# Designing a minibinder against a LacI/GalR-like sensor domain

Our target was the transcriptional regulator LacI/GalR-like sensor domain-containing protein from Bacteroidota.

Target sequence: MVFFDRTISELPASKVKIDDYTKAFFMVERMISSGRKQIAHLVGPSHIQNAFERKRGYRDALEKFRIPYRPEYEVNAGVDFAGGERAIEQLLSRGITFDAIFCFTEMSALGAKSHLQKHRIKIPEEVAIACISGTNLCALVHPSITAVEQPVKRMAKEASRLIIQKLENPESPDKTIVLEAETICRESI

Starting binder: SDEDEDLEVFEAEKPDFRVEVVIKREGGKWKVELSDDDGELAEVPEKFENYKRAKKIAKIFLRIII

Predicted structure:
């Protein structure tokens, strides 16, 4: 078994993931179908493979509905609360109008929500929010946040199984396991 | 670590999932587990004699989940 550091994502290695492209695509499609026309994207770090796939989903959903892609509607929010706050400030400073945001993580979505509320922007009435999350935190806030919920416990168990298989049989092929993630619609759209 | 058998050695976080990998000294060996705010999500079933090997496995655990 060959072990690589966390920054070498293109080398053969087992992975446990959701279908990031499809979940991002359908989330943005849901926002468009609810009447949103100017959807900003709070993008994850560029070195993370799932951030790239979610970006593809966002762009392809816009294309399907003939909404022009505009780079100024995408802002790197990282993965944390403060990143979400800064991303909203950047969008506002650009002077663009947006009626929805699709966020990389629940933490960046919570930061974005907090900052929009500080500016007295109503959610979902003026700006819808959705994200991909790994916990139930989105259910515990007001307005509660629409999210694709990643099955983190099941992902952890599958990852553990793959590790032991590779330790016991280093010749075993690397695998990619794709798990289903549920979309939970809440108050934020 | 200065504390033996029950010591929890925090190794690394994966903040995009709000999880962390934890290495624990257990029965003279090293145990690797992934945890969140509510506790253990999963563990690697094998215990390791060598801390360096446990660290490598912990990094792989975080890397596999994307």
């Amino acid at each position: 078994m060959v072990f690589f550091d966390r920054t070498i994502s293109e080398l053969p290695a087992s992975k446990v993931k959701i279908d990031d492209y499809t979940k991002a695509f359908f989330m943005v499609e849901r926002m468009i179908s609810s009447g949103r026309k100017q959807i900003a994207h709070l993008v994850g770090p560029s070195h993370i493979q799932n951030a790239f796939e979610r970006k593809r989903g966002y762009r392809d959903a816009l294309e399907k509905f003939r909404i022009p892609y505009r780079p100024e509607y995408e802002v790197n929010a990282g993965v944390d609360f403060a990143g979400g706050e800064r991303a909203i400030e950047q969008l506002l400073s650009r002077g663009i109008t947006f009626d929805a945001i699709f966020c990389f993580t629940e933490m960046s979505a919570l930061g974005a929500k907090s900052h929009l509320q500080k500016h007295r922007i109503k959610i979902p009435e003026e700006v819808a929010i959705a994200c991909i999350s790994g916990t139930n935190l989105c259910a515990l806030v007001h307005p509660s946040i629409t999210a694709v919920e990643q099955p983190v416990k099941r992902m952890a168990k599958e990852a553990s199984r793959l590790i032991i298989q590779k330790l016991e049989n280093p010749e075993s092929p690397d695998k990619t396991i794709v798990l289903e993630a549920e979309t939970i619609c809440r108050e934020s759209i | 670590s200065d504390e033996d058998e029950d010591l929890e050695v925090f190794e690394a976080e994966k903040p995009d999932f709000r999880v962390e990998v934890v290495i624990k000294r257990e029965g003279g060996k090293w145990k690797v587990e992934l945890s969140d705010d509510d506790g253990e999500l999963a563990e690697v079933p094998e215990k390791f004699e060598n801390y360096k090997r446990a660290k490598k496995i912990a990094k792989i655990f975080l890397r596999i989940i994307i």

Every structure and binding outcome you will meet here is a computer prediction, with nothing measured at the bench.

## 1. D16Y

The predicted effect of D16Y on binding was severely detrimental relative to the template, our best design so far and at this point the starting binder. The loop aspartate had rested against target V79 and T105. Tyrosine kept V79 but traded T105 for I48, while binder R18 lost target M107. The larger ring may have unsettled this stretch of the binder.

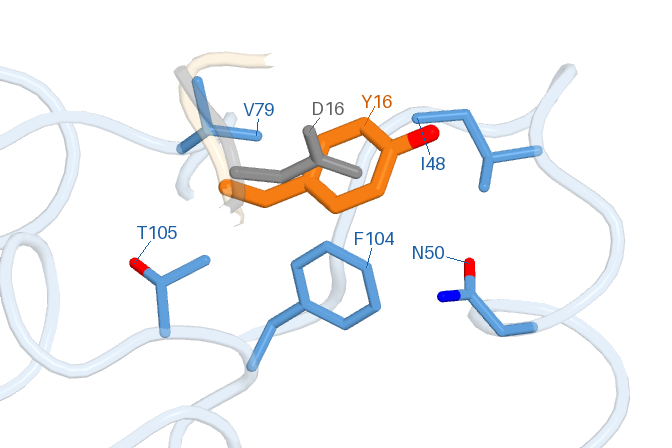
Binder D16Y beside target I48, V79, F104 and T105, with the old side chain gray, the new one orange and target residues blue. Throughout, dashed lines are the polar contacts of just the one model drawn; the description keeps to bonds found in a majority of the models.

## 2. P45L

Against the template, the P45L mutant fell far short in predicted binding. The loop proline had lain against target I164, whereas leucine met S160. Farther away, contacts were reshuffled, with binder F17, R18 and L34 losing target M155, M107 and A156, respectively. Proline restricts the backbone, so it plausibly held this loop in a useful shape.

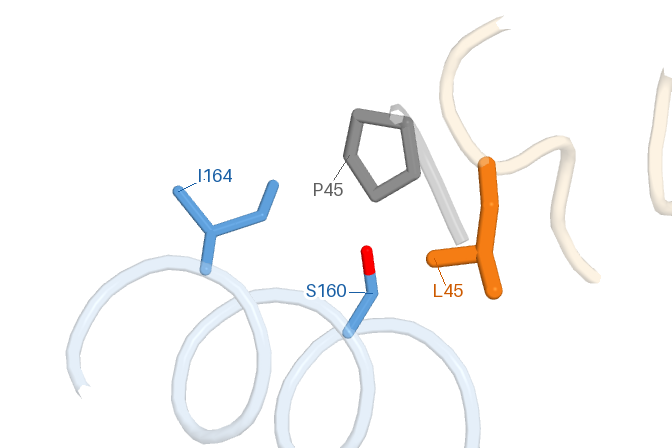
Binder P45L with target S160 and I164.

## 3. D16H

D16H in the binder weakened modelled binding, though less than tyrosine had. Histidine stayed on target V79 and exchanged T105 for F104. Both rings thus fared worse than aspartate, suggesting that this site preferred a small side chain, a negative charge, or both.

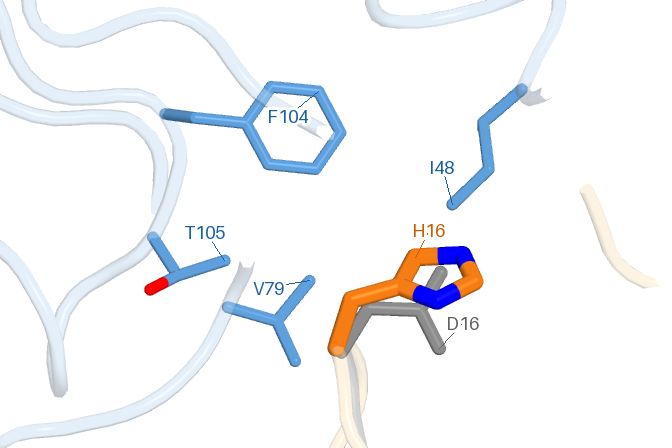
Binder D16H with target I48, V79, F104 and T105.

## 4. I66R

The computed consequence of I66R was weaker binding. The binder's terminal isoleucine had nestled against target K15 and K17, with a backbone hydrogen bond to V16. Arginine kept that bond and added another to the backbone of target P12, but it lost K17 and brought a positive charge close to K15. Repulsion may have outweighed the new bond.

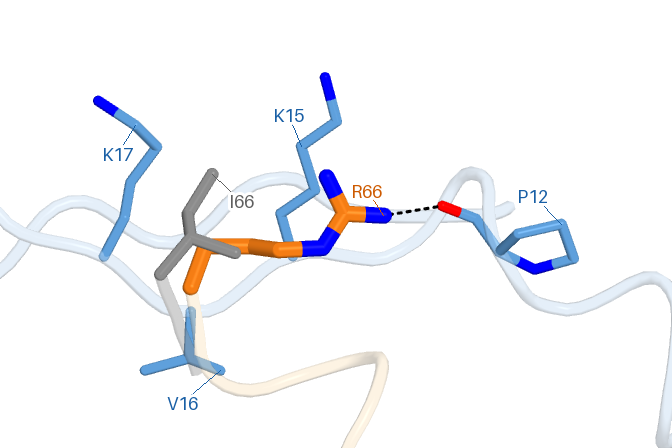
Binder I66R with target P12, K15, V16 and K17.

## 5. F61L

When it came to F61L, predicted binding suffered. From the binder's second helix, phenylalanine had covered target A156, A159, S160 and I163. Leucine reached only A159 and I163. Binder E43 also lost its hydrogen bond to the backbone at target S160, and binder V44 left I163. Small target residues leave room for a broad ring, which leucine probably could not replace.

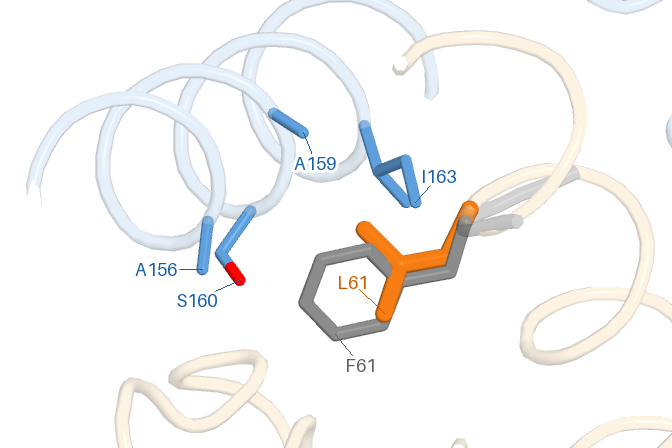
Binder F61L with target A156, A159, S160 and I163.

## 6. F61M

The effect of F61M on computed binding was strongly unfavorable. Methionine retained target A156 and I163 but gave up A159 and S160. Elsewhere, binder D16 gained a salt bridge to target R54 while approaching the like-charged D20. Taken with leucine, this suggested that being hydrophobic was not enough at position 61: the ring's size and shape mattered.

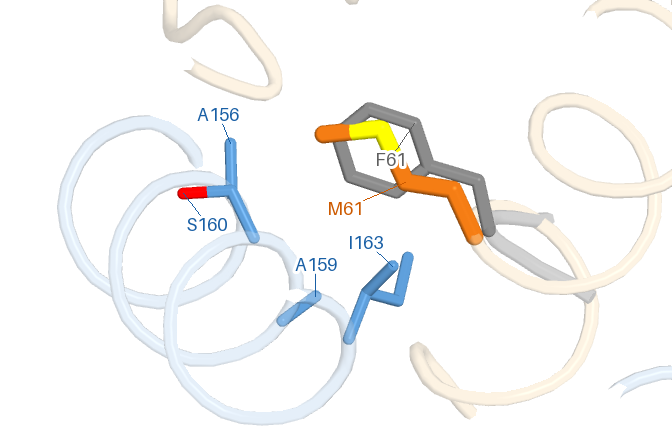
Binder F61M with target A156, A159, S160 and I163.

## 7. E46K

The E46K mutant outperformed the template in predicted binding. Glutamate and lysine alike only grazed target I164 and L167 from this binder loop, so the contacts did not explain the gain. Reversing the charge might have altered longer-range electrostatics or the loop's own preferences. We carried E46K forward as the new template.

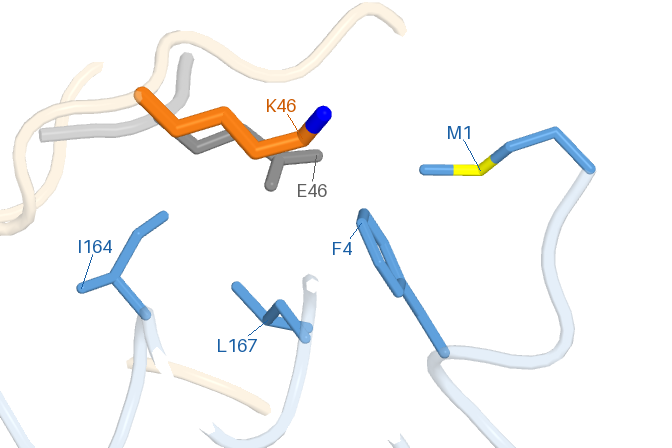
Binder E46K with target M1, F4, I164 and L167.

## 8. F17L

F17L in the binder left modelled binding roughly as it was. In our template, this loop phenylalanine touched target Q150 and M155, and leucine kept only Q150. Binder R53 and I66 also slipped off target F4 and K17, respectively. Apparently the ring was dispensable here, but with no clear gain we kept F17.

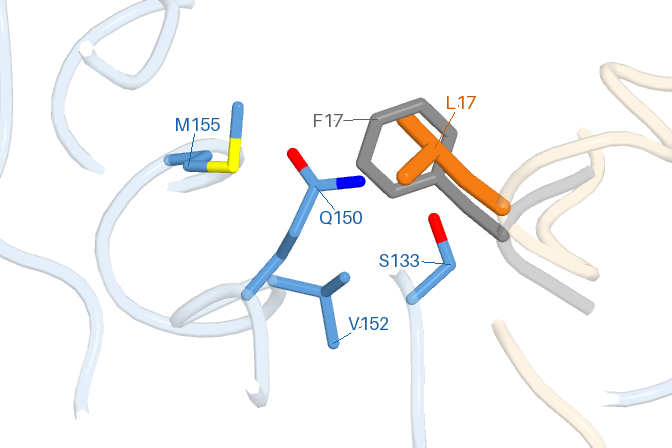
Binder F17L with target S133, Q150, V152 and M155.

## 9. I57E

The consequence of I57E was a steep fall in predicted binding. This isoleucine, on the binder's second helix, had sat against target I8, I163 and L167. With glutamate, the binder could not be placed reliably, so we had no new contacts to interpret. The likely problem was the cost of burying a charge among those hydrocarbon side chains.

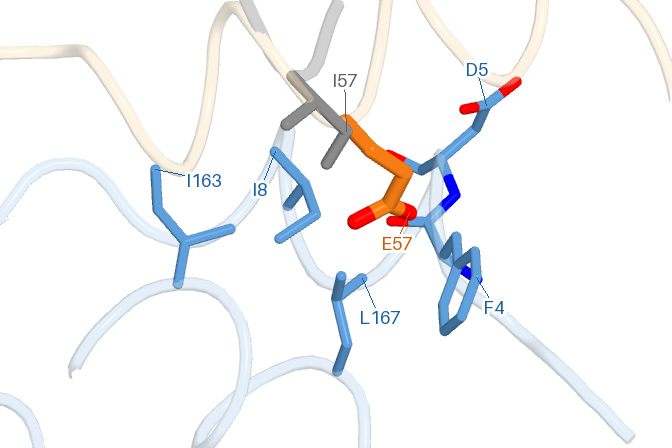
Binder I57E, overlaid on the template's pose, with target F4, D5, I8, I163 and L167.

## 10. L41D

With L41D, computed binding suffered badly. Leucine, on the binder's fourth strand, had leaned on target K153. You might expect aspartate to pair with that lysine, yet it found no lasting partner, and binder A42 and V44 lost target K157 and I163, respectively. Leucine had probably been using the lysine's hydrocarbon stem, and aspartate is also poorly suited to strands.

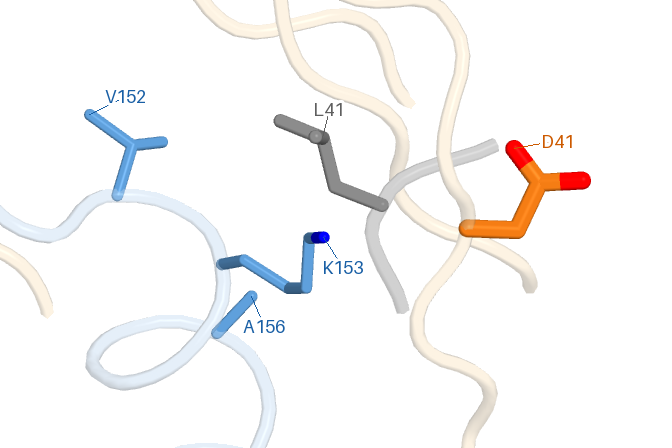
Binder L41D with target V152, K153 and A156.

## 11. L34F

The modelled effect of L34F was highly detrimental. From the binder's third strand, leucine had touched target A156, but phenylalanine made no consistent contact with the target. Binder F17, R18 and V44 also lost target M155, M107 and I163, respectively. Perhaps the ring was too bulky for this spot and disturbed the surrounding packing.

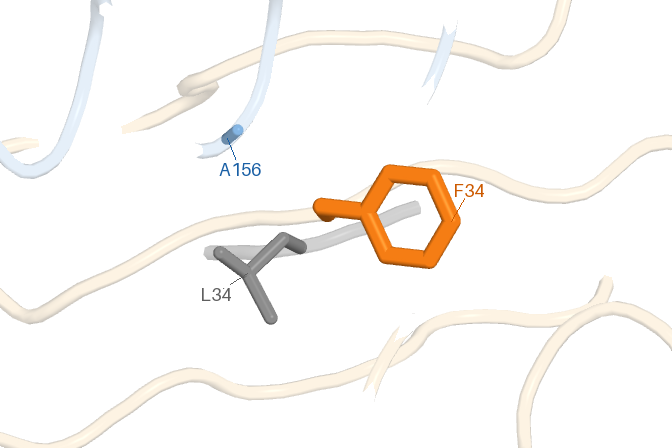
Binder L34F with target A156.

## 12. I66F

The I66F mutant trailed the template by a wide margin in predicted binding. Phenylalanine merely brushed target K15, losing both the packing against K17 and the backbone hydrogen bond to V16. Recall that arginine had also lost K17. Isoleucine's compact, branched shape seemed to suit this target strand better than either larger residue.

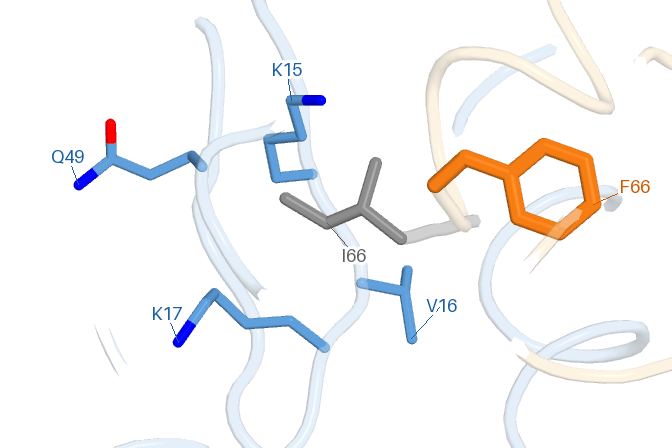
Binder I66F with target K15, V16, K17 and Q49.

## 13. F48Y

F48Y in the binder reduced predicted affinity. The loop phenylalanine had pressed against target L167, which tyrosine hardly reached. New contacts from binder K56 to target I8 and from binder I60 to target I163 did not rescue it. The added hydroxyl may have been awkward to accommodate in these nonpolar surroundings.

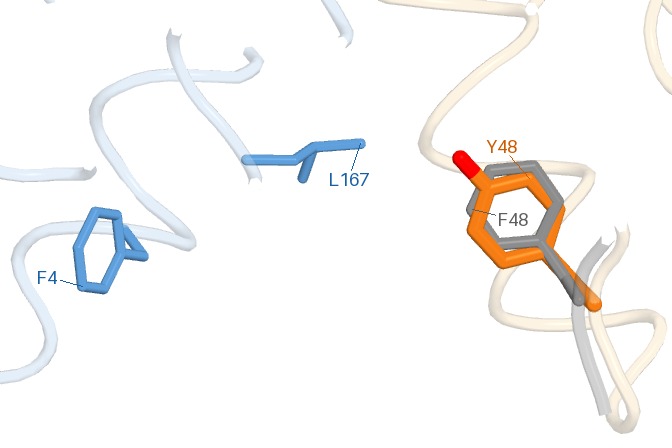
Binder F48Y with target F4 and L167.

## 14. F48H

The computed consequence of F48H was much weaker binding. Histidine likewise only skimmed target L167, and binder R53 lost target F4, although binder I60 again reached I163. Both polar rings had loosened the same contact, pointing to a preference for a fully nonpolar side chain.

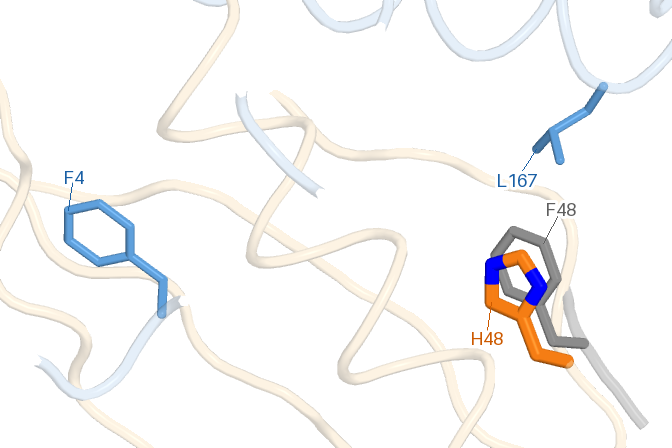
Binder F48H with target F4 and L167.

## 15. R53F

As for R53F, predicted binding improved. Arginine, on the binder's second helix, had lain against target F4. Phenylalanine settled on target L167 instead, joining binder F48 and I57. Replacing a flexible, charged side chain with a nonpolar ring plausibly extended this hydrophobic cluster. We kept the substitution.

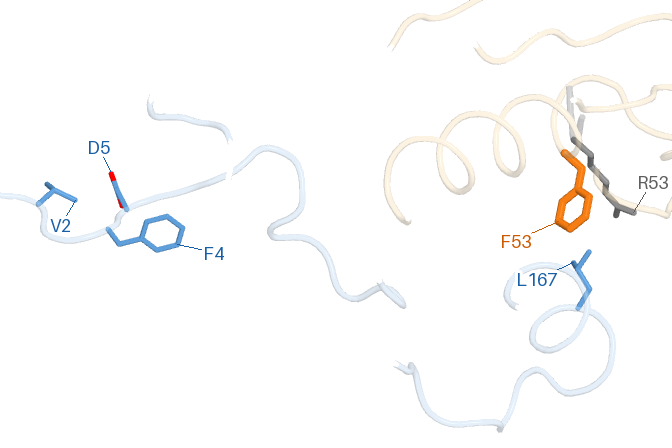
Binder R53F with target V2, F4, D5 and L167.

## What the predictions favor

Our best design was E46K+R53F, with a confidently modelled interface and better predicted binding than the starting binder.

Final binder: SDEDEDLEVFEAEKPDFRVEVVIKREGGKWKVELSDDDGELAEVPKKFENYKFAKKIAKIFLRIII

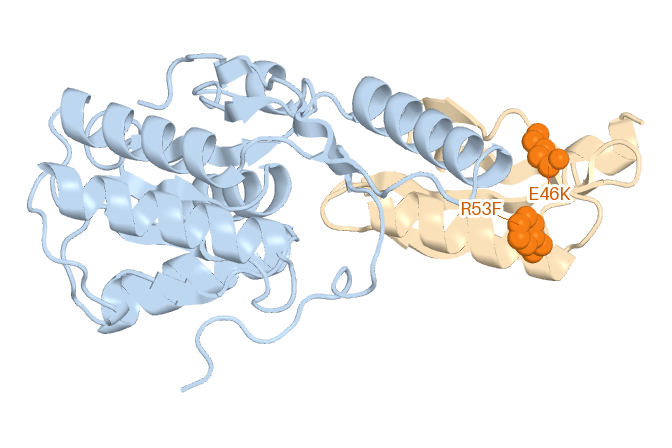
The final complex, with the target pale blue, the binder pale orange and the substituted side chains K46 and F53 as orange spheres.

So what did this target want? Above all, the predictions favored nonpolar cover along its helical face from K153 to L167. That meant a broad ring at binder 61, isoleucine at 57, and phenylalanines at 48 and 53 against target L167. Leucines at binder 34 and 41 and proline at 45 supported that face.

On the target strand from K15 to K17, the favored arrangement had binder I64 and I66 packing closely and hydrogen bonding backbone to backbone with V16. Binder R18 kept its salt bridge to target E106, though neither R18 nor I64 was varied. Elsewhere in the binder, the predictions preferred aspartate at 16 and lysine at 46, and accepted leucine or phenylalanine at 17.

They argued against acidic residues at binder 41 and 57, polar rings at 48, leucine or methionine at 61, and swapping P45 for leucine. They also disfavored extra bulk at 16, 34 and 66, including a positive charge beside target K15.